# Variants of a minibinder against sulfurtransferase TusA

The target is the bacterial sulfurtransferase TusA.

Target sequence: MQNNPEKNEIMYDDTLDCTGLYCPVPIFETRKKIDDMESGKILKLIADDPASEEDIGAWSKTTGNKLLKIEKDRDRFIFYIRKS

Starting binder sequence: SPQEAREAAAEIELRRLLRRAEAGDPDIERDFEAFLKRNPFKRPETPRQRRNAALRRAIFRIIMGL

In silico complex, binder last:
């Protein structure tokens, strides 16, 4: 477990760093990663492409994977996604 | 330059992929992913790079039904 609940951060089971990558690569990589995860596990996705917020949101609704939280950290977005 | 030639060729291929996506080609997702592996890209900085980024996004949205 790579989480520290004392910092009020969401717990996650795996990470995927897509910084420097542009649409649609972060979504394709996210789908591949989620497909390899067990149901109920949480992915921390990091991206800095501004289109990712809209695209990850739409993708999660379409696939049924749940977007739990989006954080902004300077120029980056951090998404927490639970595999359905 | 060689980079400019690669990006020009990529634009031609992306426009063909877009037409295939619009036509509902059943192989489009496989071939688009293969294209992305052959054509790694970074933050767009030139007008052509921005056009190519927009083409990639358009194809993706059709493939995903977004």
């Amino acid at each position: 477990m790579q989480n520290n609940p004392e910092k009020n951060e969401i717990m996650y089971d795996d990470t995927l760093d897509c910084t420097g990558l542009y649409c649609p690569v972060p979504i394709f990589e996210t789908r591949k990663k989620i497909d390899d995860m067990e149901s109920g596990k949480i992915l921390k996705l990091i991206a800095d492409d501004p289109a990712s917020e809209e695209d990850i949101g739409a993708w999660s609704k379409t696939t049924g994977n749940k977007l739990l939280k989006i954080e902004k950290d300077r120029d980056r977005f951090i998404f927490y996604i639970r595999k359905s | 330059s060689p980079q400019e030639a690669r990006e020009a060729a990529a634009e031609i291929e992306l426009r063909r992929l877009l037409r295939r996506a619009e036509a509902g080609d059943p192989d489009i997702e496989r071939d688009f992913e293969a294209f992305l592996k052959r054509n790694p890209f970074k933050r767009p900085e030139t007008p052509r790079q921005r056009r190519n980024a927009a083409l990639r996004r358009a194809i993706f949205r059709i493939i995903m039904g977004l």

All structures and outcomes here are computed predictions, not laboratory measurements.

## The nonpolar surface around target P24 and F28

M64H, in binder helix 3, lowers predicted affinity relative to the starting design. The methionine rests against target F28, whereas the histidine mutant cannot be placed on the target with confidence. A flexible, nonpolar chain probably suits this aromatic surface better than a polar ring. The starting design remains the incumbent, the best design so far.

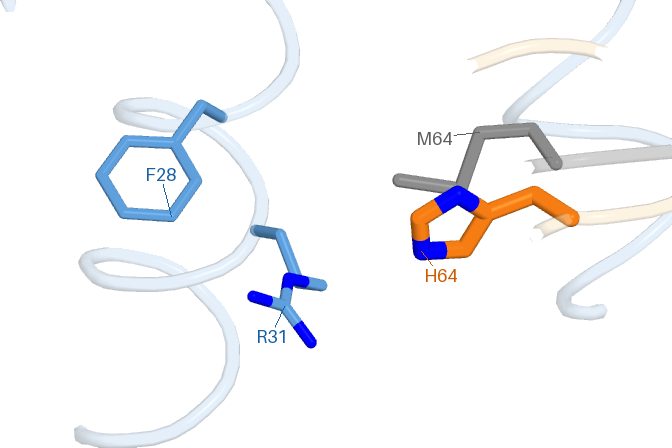
Binder mutation M64H near target F28 and R31, with the old side chain in gray, the new one in orange and target residues in blue. The close-ups each come from a single predicted structure, whose polar contacts are dashed; a bond that most other predictions lack is treated as absent in the text.

F32L, in helix 2, leaves predicted affinity about the same. The phenylalanine contacts target P24, while the leucine meets target F28 instead. Binder E29 also reaches F28, but binder F41 loses target V25 and binder F60 loses target C23. These shifts may offset one another, and the incumbent keeps F32.

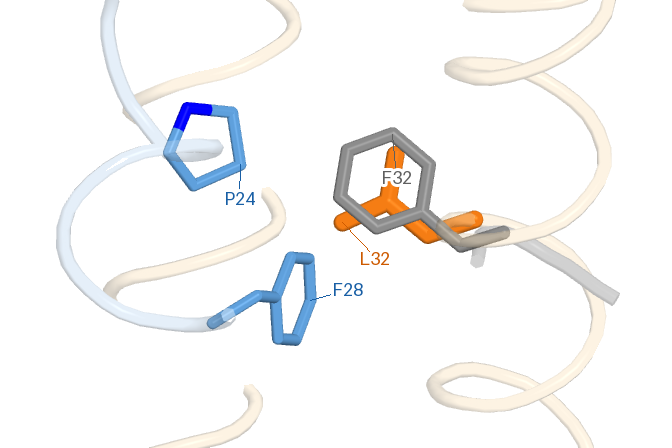
Binder mutation F32L beside target P24 and F28.

The M64Y mutant underperforms in silico and is set aside. Tyrosine could in principle stack against target F28, the methionine's partner, but no reliable bound arrangement emerges. Together with the histidine result, this suggests that rigid rings bearing polar groups fit the position poorly.

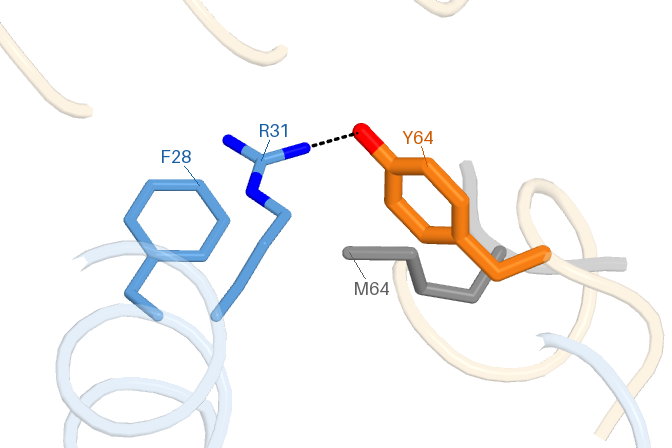
Binder mutation M64Y with target F28 and R31.

Combining L36V in helix 2 with F60L in helix 3 gives a far higher predicted affinity. Binder V36 keeps the leucine's contact with target P24 but gives up F28. Binder L60 still lies against target C23, P24 and I27, without the phenylalanine's contact with D55. Elsewhere, binder M64 gains target W59, and binder F41 loses target Y22 and V25. Smaller nonpolar side chains may let the helices settle more comfortably, although neither mutation can be credited alone. Both are carried forward in the new incumbent.

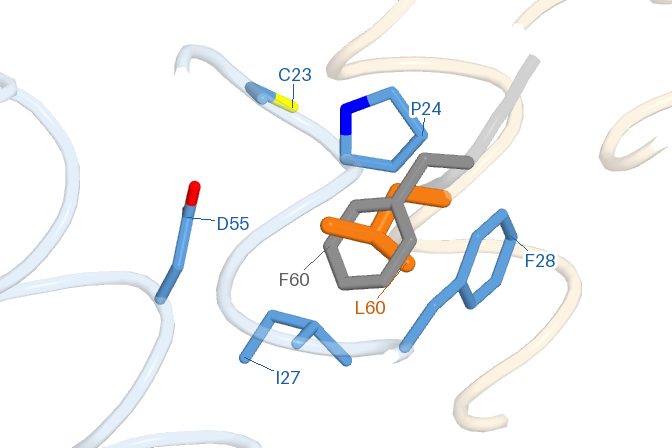
Binder mutation F60L among target C23, P24, I27, F28 and D55.

## Target Y22, C23 and the neighboring helices

R56F, in helix 3, is computed to be strongly unfavorable. The incumbent's arginine only grazes target C23 and P24, yet with phenylalanine the complex is no longer confidently predicted. Such light contacts do not explain the size of the loss. R56 stays.

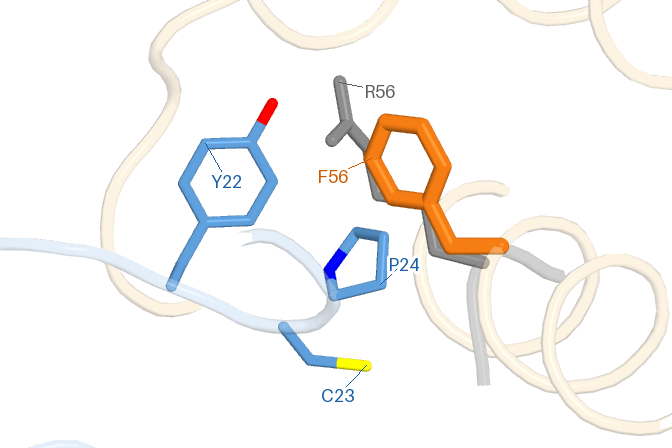
Binder mutation R56F near target Y22, C23 and P24.

Predicted affinity is much lower with L60Y. The leucine contacts target C23, P24 and I27; the tyrosine keeps P24 and I27 but exchanges C23 for F28. Binder R56 gains packing against target P24, while binder M64 loses target W59. A larger ring with a hydroxyl probably fits this largely nonpolar site less well, and L60 is retained.

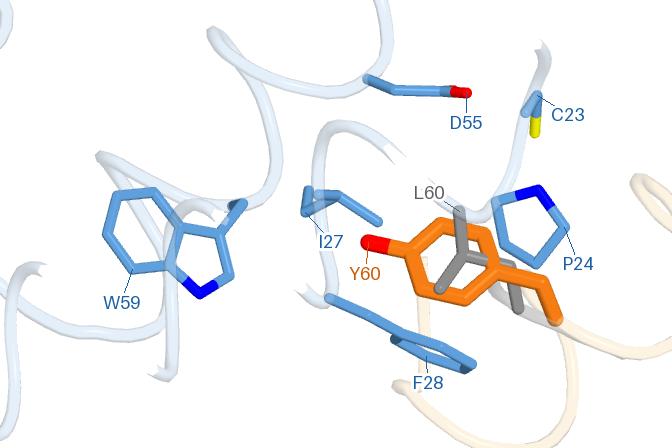
Binder mutation L60Y among target C23, P24, I27, F28, D55 and W59.

R43L, in the loop between binder helices 2 and 3, underperforms the incumbent in silico and is not kept. Both side chains lie against target Y22, so the contacts leave the difference unexplained. The arginine's charge or reach may supply something that leucine cannot.

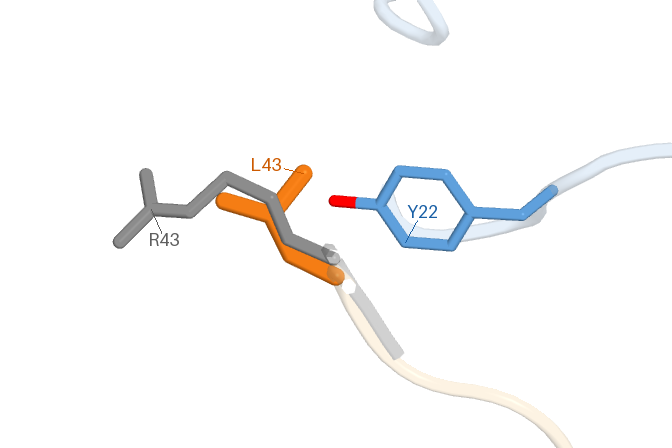
Binder mutation R43L beside target Y22.

The double mutant F32H and R57E has a far lower predicted affinity. In the incumbent, binder F32 covers target P24 and F28, and R57 in binder helix 3 meets target C23 and A51. The mutant has no dependable placement. Histidine makes a nonpolar contact more polar, and glutamate may be repelled by target E54 and D55, which pair with R57 in the starting design. Either change could be responsible, and neither is adopted.

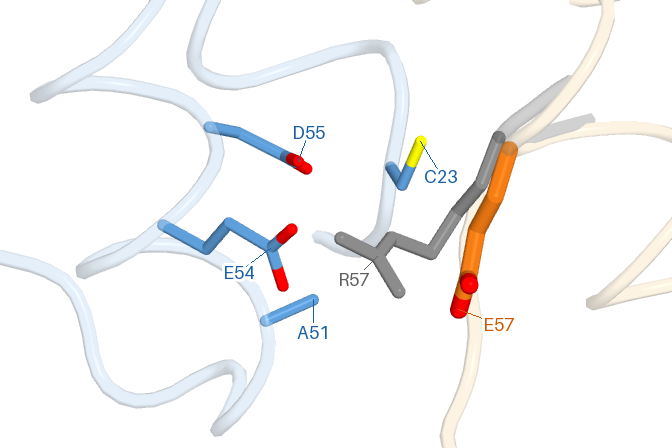
Binder mutation R57E, with the mutant laid onto the earlier design's pose, near target C23, A51, E54 and D55.

Together, L60V and M64T are computed to be highly unfavorable. Binder L60 normally sits against target C23, P24 and I27, and binder M64 against target W59, but the mutant's position on the target is uncertain. Both replacements are shorter and beta-branched, so they may fall short of these partners or weaken helix 3. Their effects cannot be separated, and the incumbent stands.

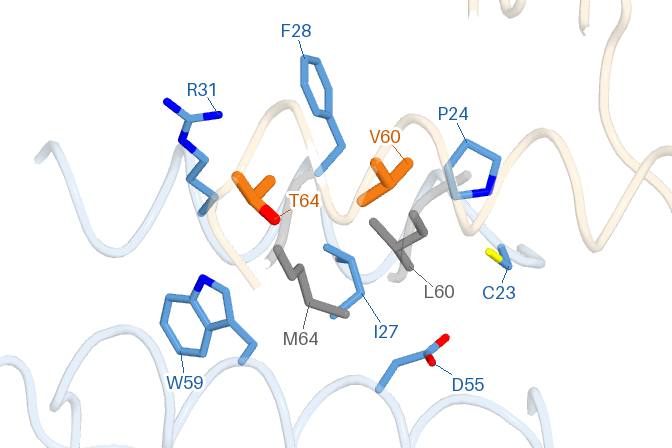
Binder mutations L60V and M64T with target C23, P24, I27, F28, R31, D55 and W59.

## Charged sites at target D48, D49 and R31

A53H, in helix 3, outperforms the incumbent in silico. The alanine has no consistent partner, whereas the histidine rests against target D49 and forms a hydrogen bond with it. Binder R56 also gains target C23, and binder M64 moves from target W59 to I27 and F28. The benefit plausibly comes from extending a hydrogen-bonding side chain to an acidic loop that alanine cannot reach. H53 is carried forward.

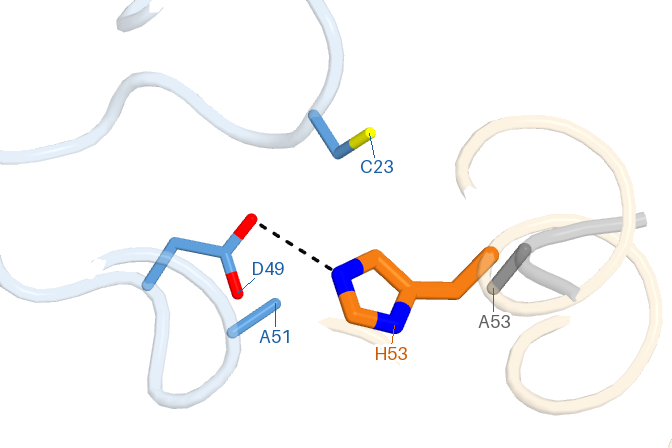
Binder mutation A53H near target C23, D49 and A51.

With K42P, in the binder loop, predicted affinity is higher. Lysine and proline both merely brush target Y22, and the new contacts appear elsewhere. Binder R43 forms a salt bridge with target D48 and a hydrogen bond to its backbone, while binder E29 gains target F28. Proline restricts backbone motion and may hold the loop in a shape that presents the adjacent arginine to D48. This mutant becomes the incumbent.

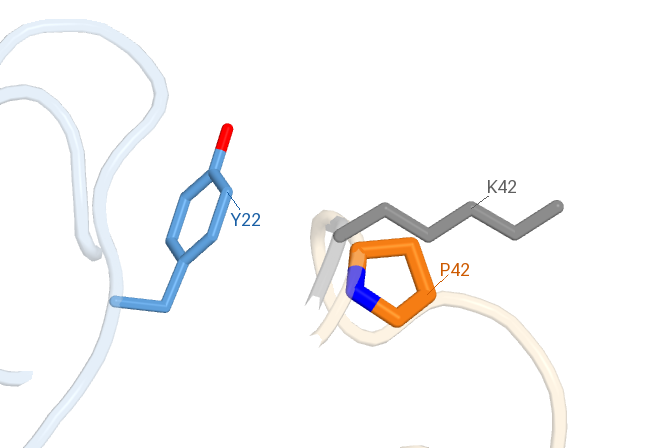
Binder mutation K42P beside target Y22.

E29D, in helix 2, is computed to be roughly neutral. The shorter aspartate keeps the salt bridge with target R31 but loses the glutamate's contact with target F28. Binder E33 gains a salt bridge to R31, and binder V36 reaches F28. Binder R43 exchanges its hydrogen bond to the target D48 backbone for one to Y22, while binder M64 and L66 lose target F28 and T62, respectively. Gains and losses appear to balance, and the incumbent keeps E29.

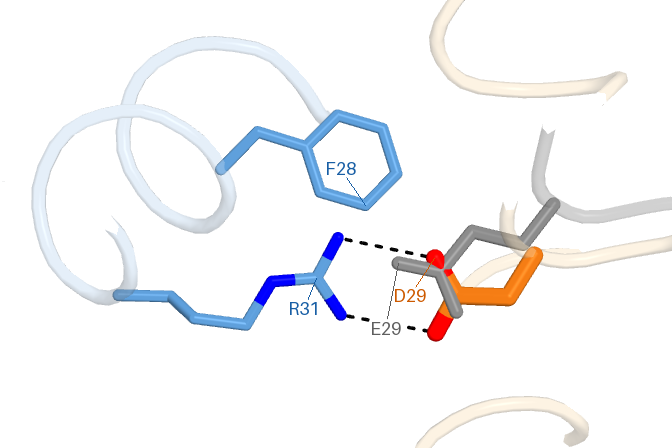
Binder mutation E29D with target F28 and R31.

## The target-facing side of binder helix 3

R56A lowers predicted affinity sharply and is rejected. In the incumbent, the arginine donates a hydrogen bond to the backbone of target C23 and lies along C23 and P24. Alanine retains only the P24 contact. The hydrogen bonds from binder R43 and H53 to target D48 and D49 also disappear, as does binder E29's contact with target F28. New contacts from binder E33, V36 and F41 evidently do not compensate.

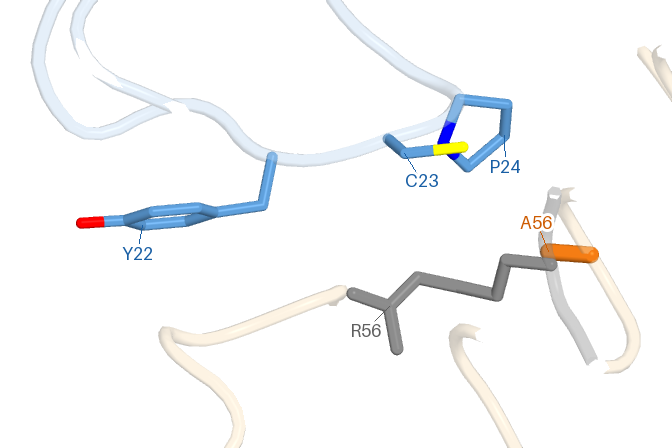
Binder mutation R56A near target Y22, C23 and P24.

The R56L mutant underperforms by a wide margin in silico. The leucine side chain cannot reproduce the hydrogen bond to target C23 and only skims C23 and P24. Binder R43 loses its salt bridge and hydrogen bond to target D48, and binder E29 loses target F28, although binder M64 gains target W59. Nonpolar bulk seems no substitute for arginine, which is retained.

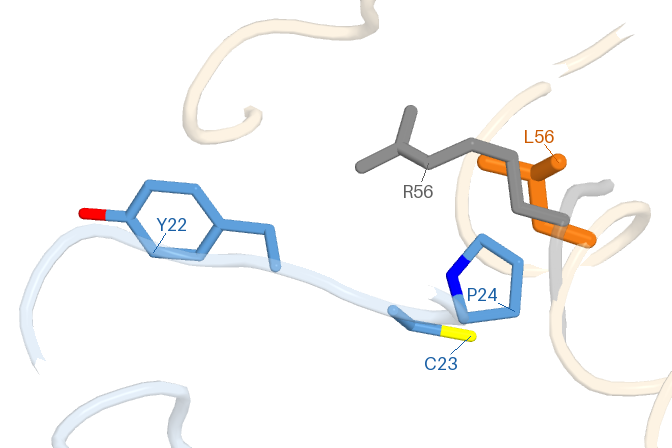
Binder mutation R56L beside target Y22, C23 and P24.

Pairing E33Y in helix 2 with R56F is computed to be very unfavorable. The mutations replace a glutamate that contacts target F28 and the arginine bonded to the target C23 backbone, and no trustworthy complex results. R56F alone is strongly unfavorable on an earlier incumbent, so it may be enough to account for the loss. The effect of E33Y remains unknown, and both are dropped.

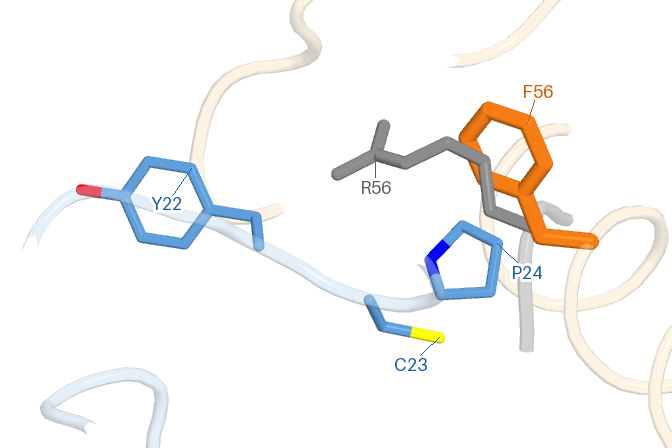
Binder mutation R56F with target Y22, C23 and P24.

Predicted affinity is lower when H53K is combined with L66I at the binder's C terminus. The lysine forms a salt bridge with target D49 in place of the histidine's hydrogen bond and packing. The isoleucine keeps target A58 but trades T62 for D55, which binder R57 now also lies against. Binder R43 and R56 lose their hydrogen bonds to the target backbone, and R56 no longer rests on target C23. These losses may outweigh the new charge pair, but cannot be assigned to either mutation. The incumbent is unchanged.

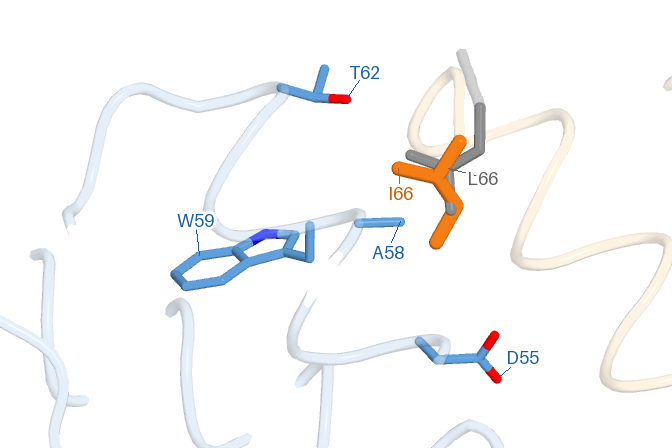
Binder mutation L66I among target D55, A58, W59 and T62.

R56K gives a far lower predicted affinity and is not adopted. Lysine preserves the positive charge, the hydrogen bond to the target C23 backbone and the P24 contact, but not the packing against C23. Binder E29 and M64 lose target F28, and binder R43 loses its hydrogen bond to target D48. In return, binder E33 pairs with target R31 and M64 meets target W59. Charge and a hydrogen bond thus seem insufficient; arginine's broad, flat guanidinium group may help seat the whole binder.

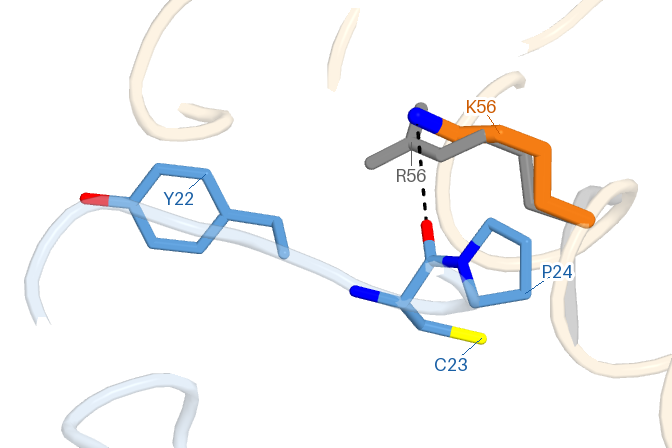
Binder mutation R56K near target Y22, C23 and P24.

The mutant carrying H53F and M64E underperforms in silico. Binder F53 spreads across target C23, D49 and A51 but lacks the histidine's hydrogen bond. Binder E64 keeps target I27 and forms a salt bridge with R31, while giving up F28. Binder E29 and L66 also lose target F28 and T62, respectively. The new interactions may not repay the lost hydrogen bond and nonpolar packing, though each mutation's share is unresolved. Neither is kept.

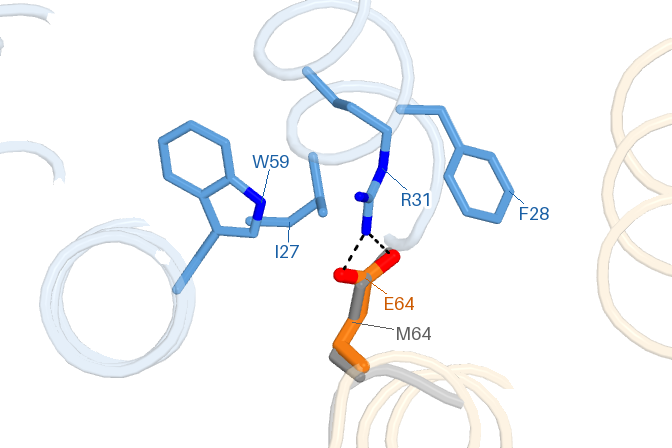
Binder mutation M64E among target I27, F28, R31 and W59.

## The interface as a whole

The best design overall carries L36V, K42P, A53H and F60L, and its predicted affinity is far higher than that of the starting design. Its interface is modelled with confidence.

Final binder sequence: SPQEAREAAAEIELRRLLRRAEAGDPDIERDFEAFVKRNPFPRPETPRQRRNHALRRAILRIIMGL

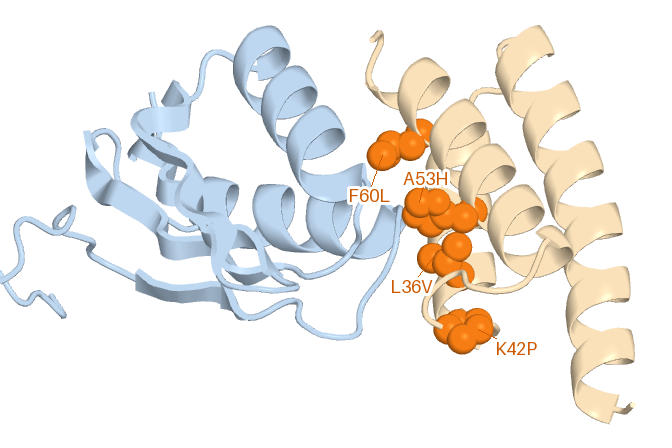
The final complex, with the target in pale blue, the binder in pale orange and the side chains that differ from the start as orange spheres.

The predictions favor a nonpolar center over target C23, P24, I27 and F28, supplied by binder F32, V36, L60 and M64. Fit appears to matter more than bulk: V36 and L60 are favored as a pair over their larger predecessors, and position 32 tolerates leucine. Methionine is preferred at 64, while binder L66 extends the packing to target A58 and T62.

Around this center, the predictions favor specific polar side chains. The clearest preference is for arginine at binder position 56, against target C23 and P24, where alanine, leucine, phenylalanine and even lysine fare far worse. Binder H53 suits target D49, and binder R43 links target Y22 and D48, apparently helped by proline at 42. Binder R57 complements target E54 and D55, and either acidic side chain at binder position 29 can pair with target R31. Binder K37 lies close to the like charge of target K32, but no mutant tests its effect.

The predictions argue against replacing binder R56, and against tyrosine at 60, polar rings at 64 and leucine at 43. Evidence from double mutants alone also disfavors shortening 60 and 64 together, or combining a polar residue at 32 with an acid at 57. An added salt bridge does not ensure higher predicted affinity when existing hydrogen bonds and packing are lost along with it.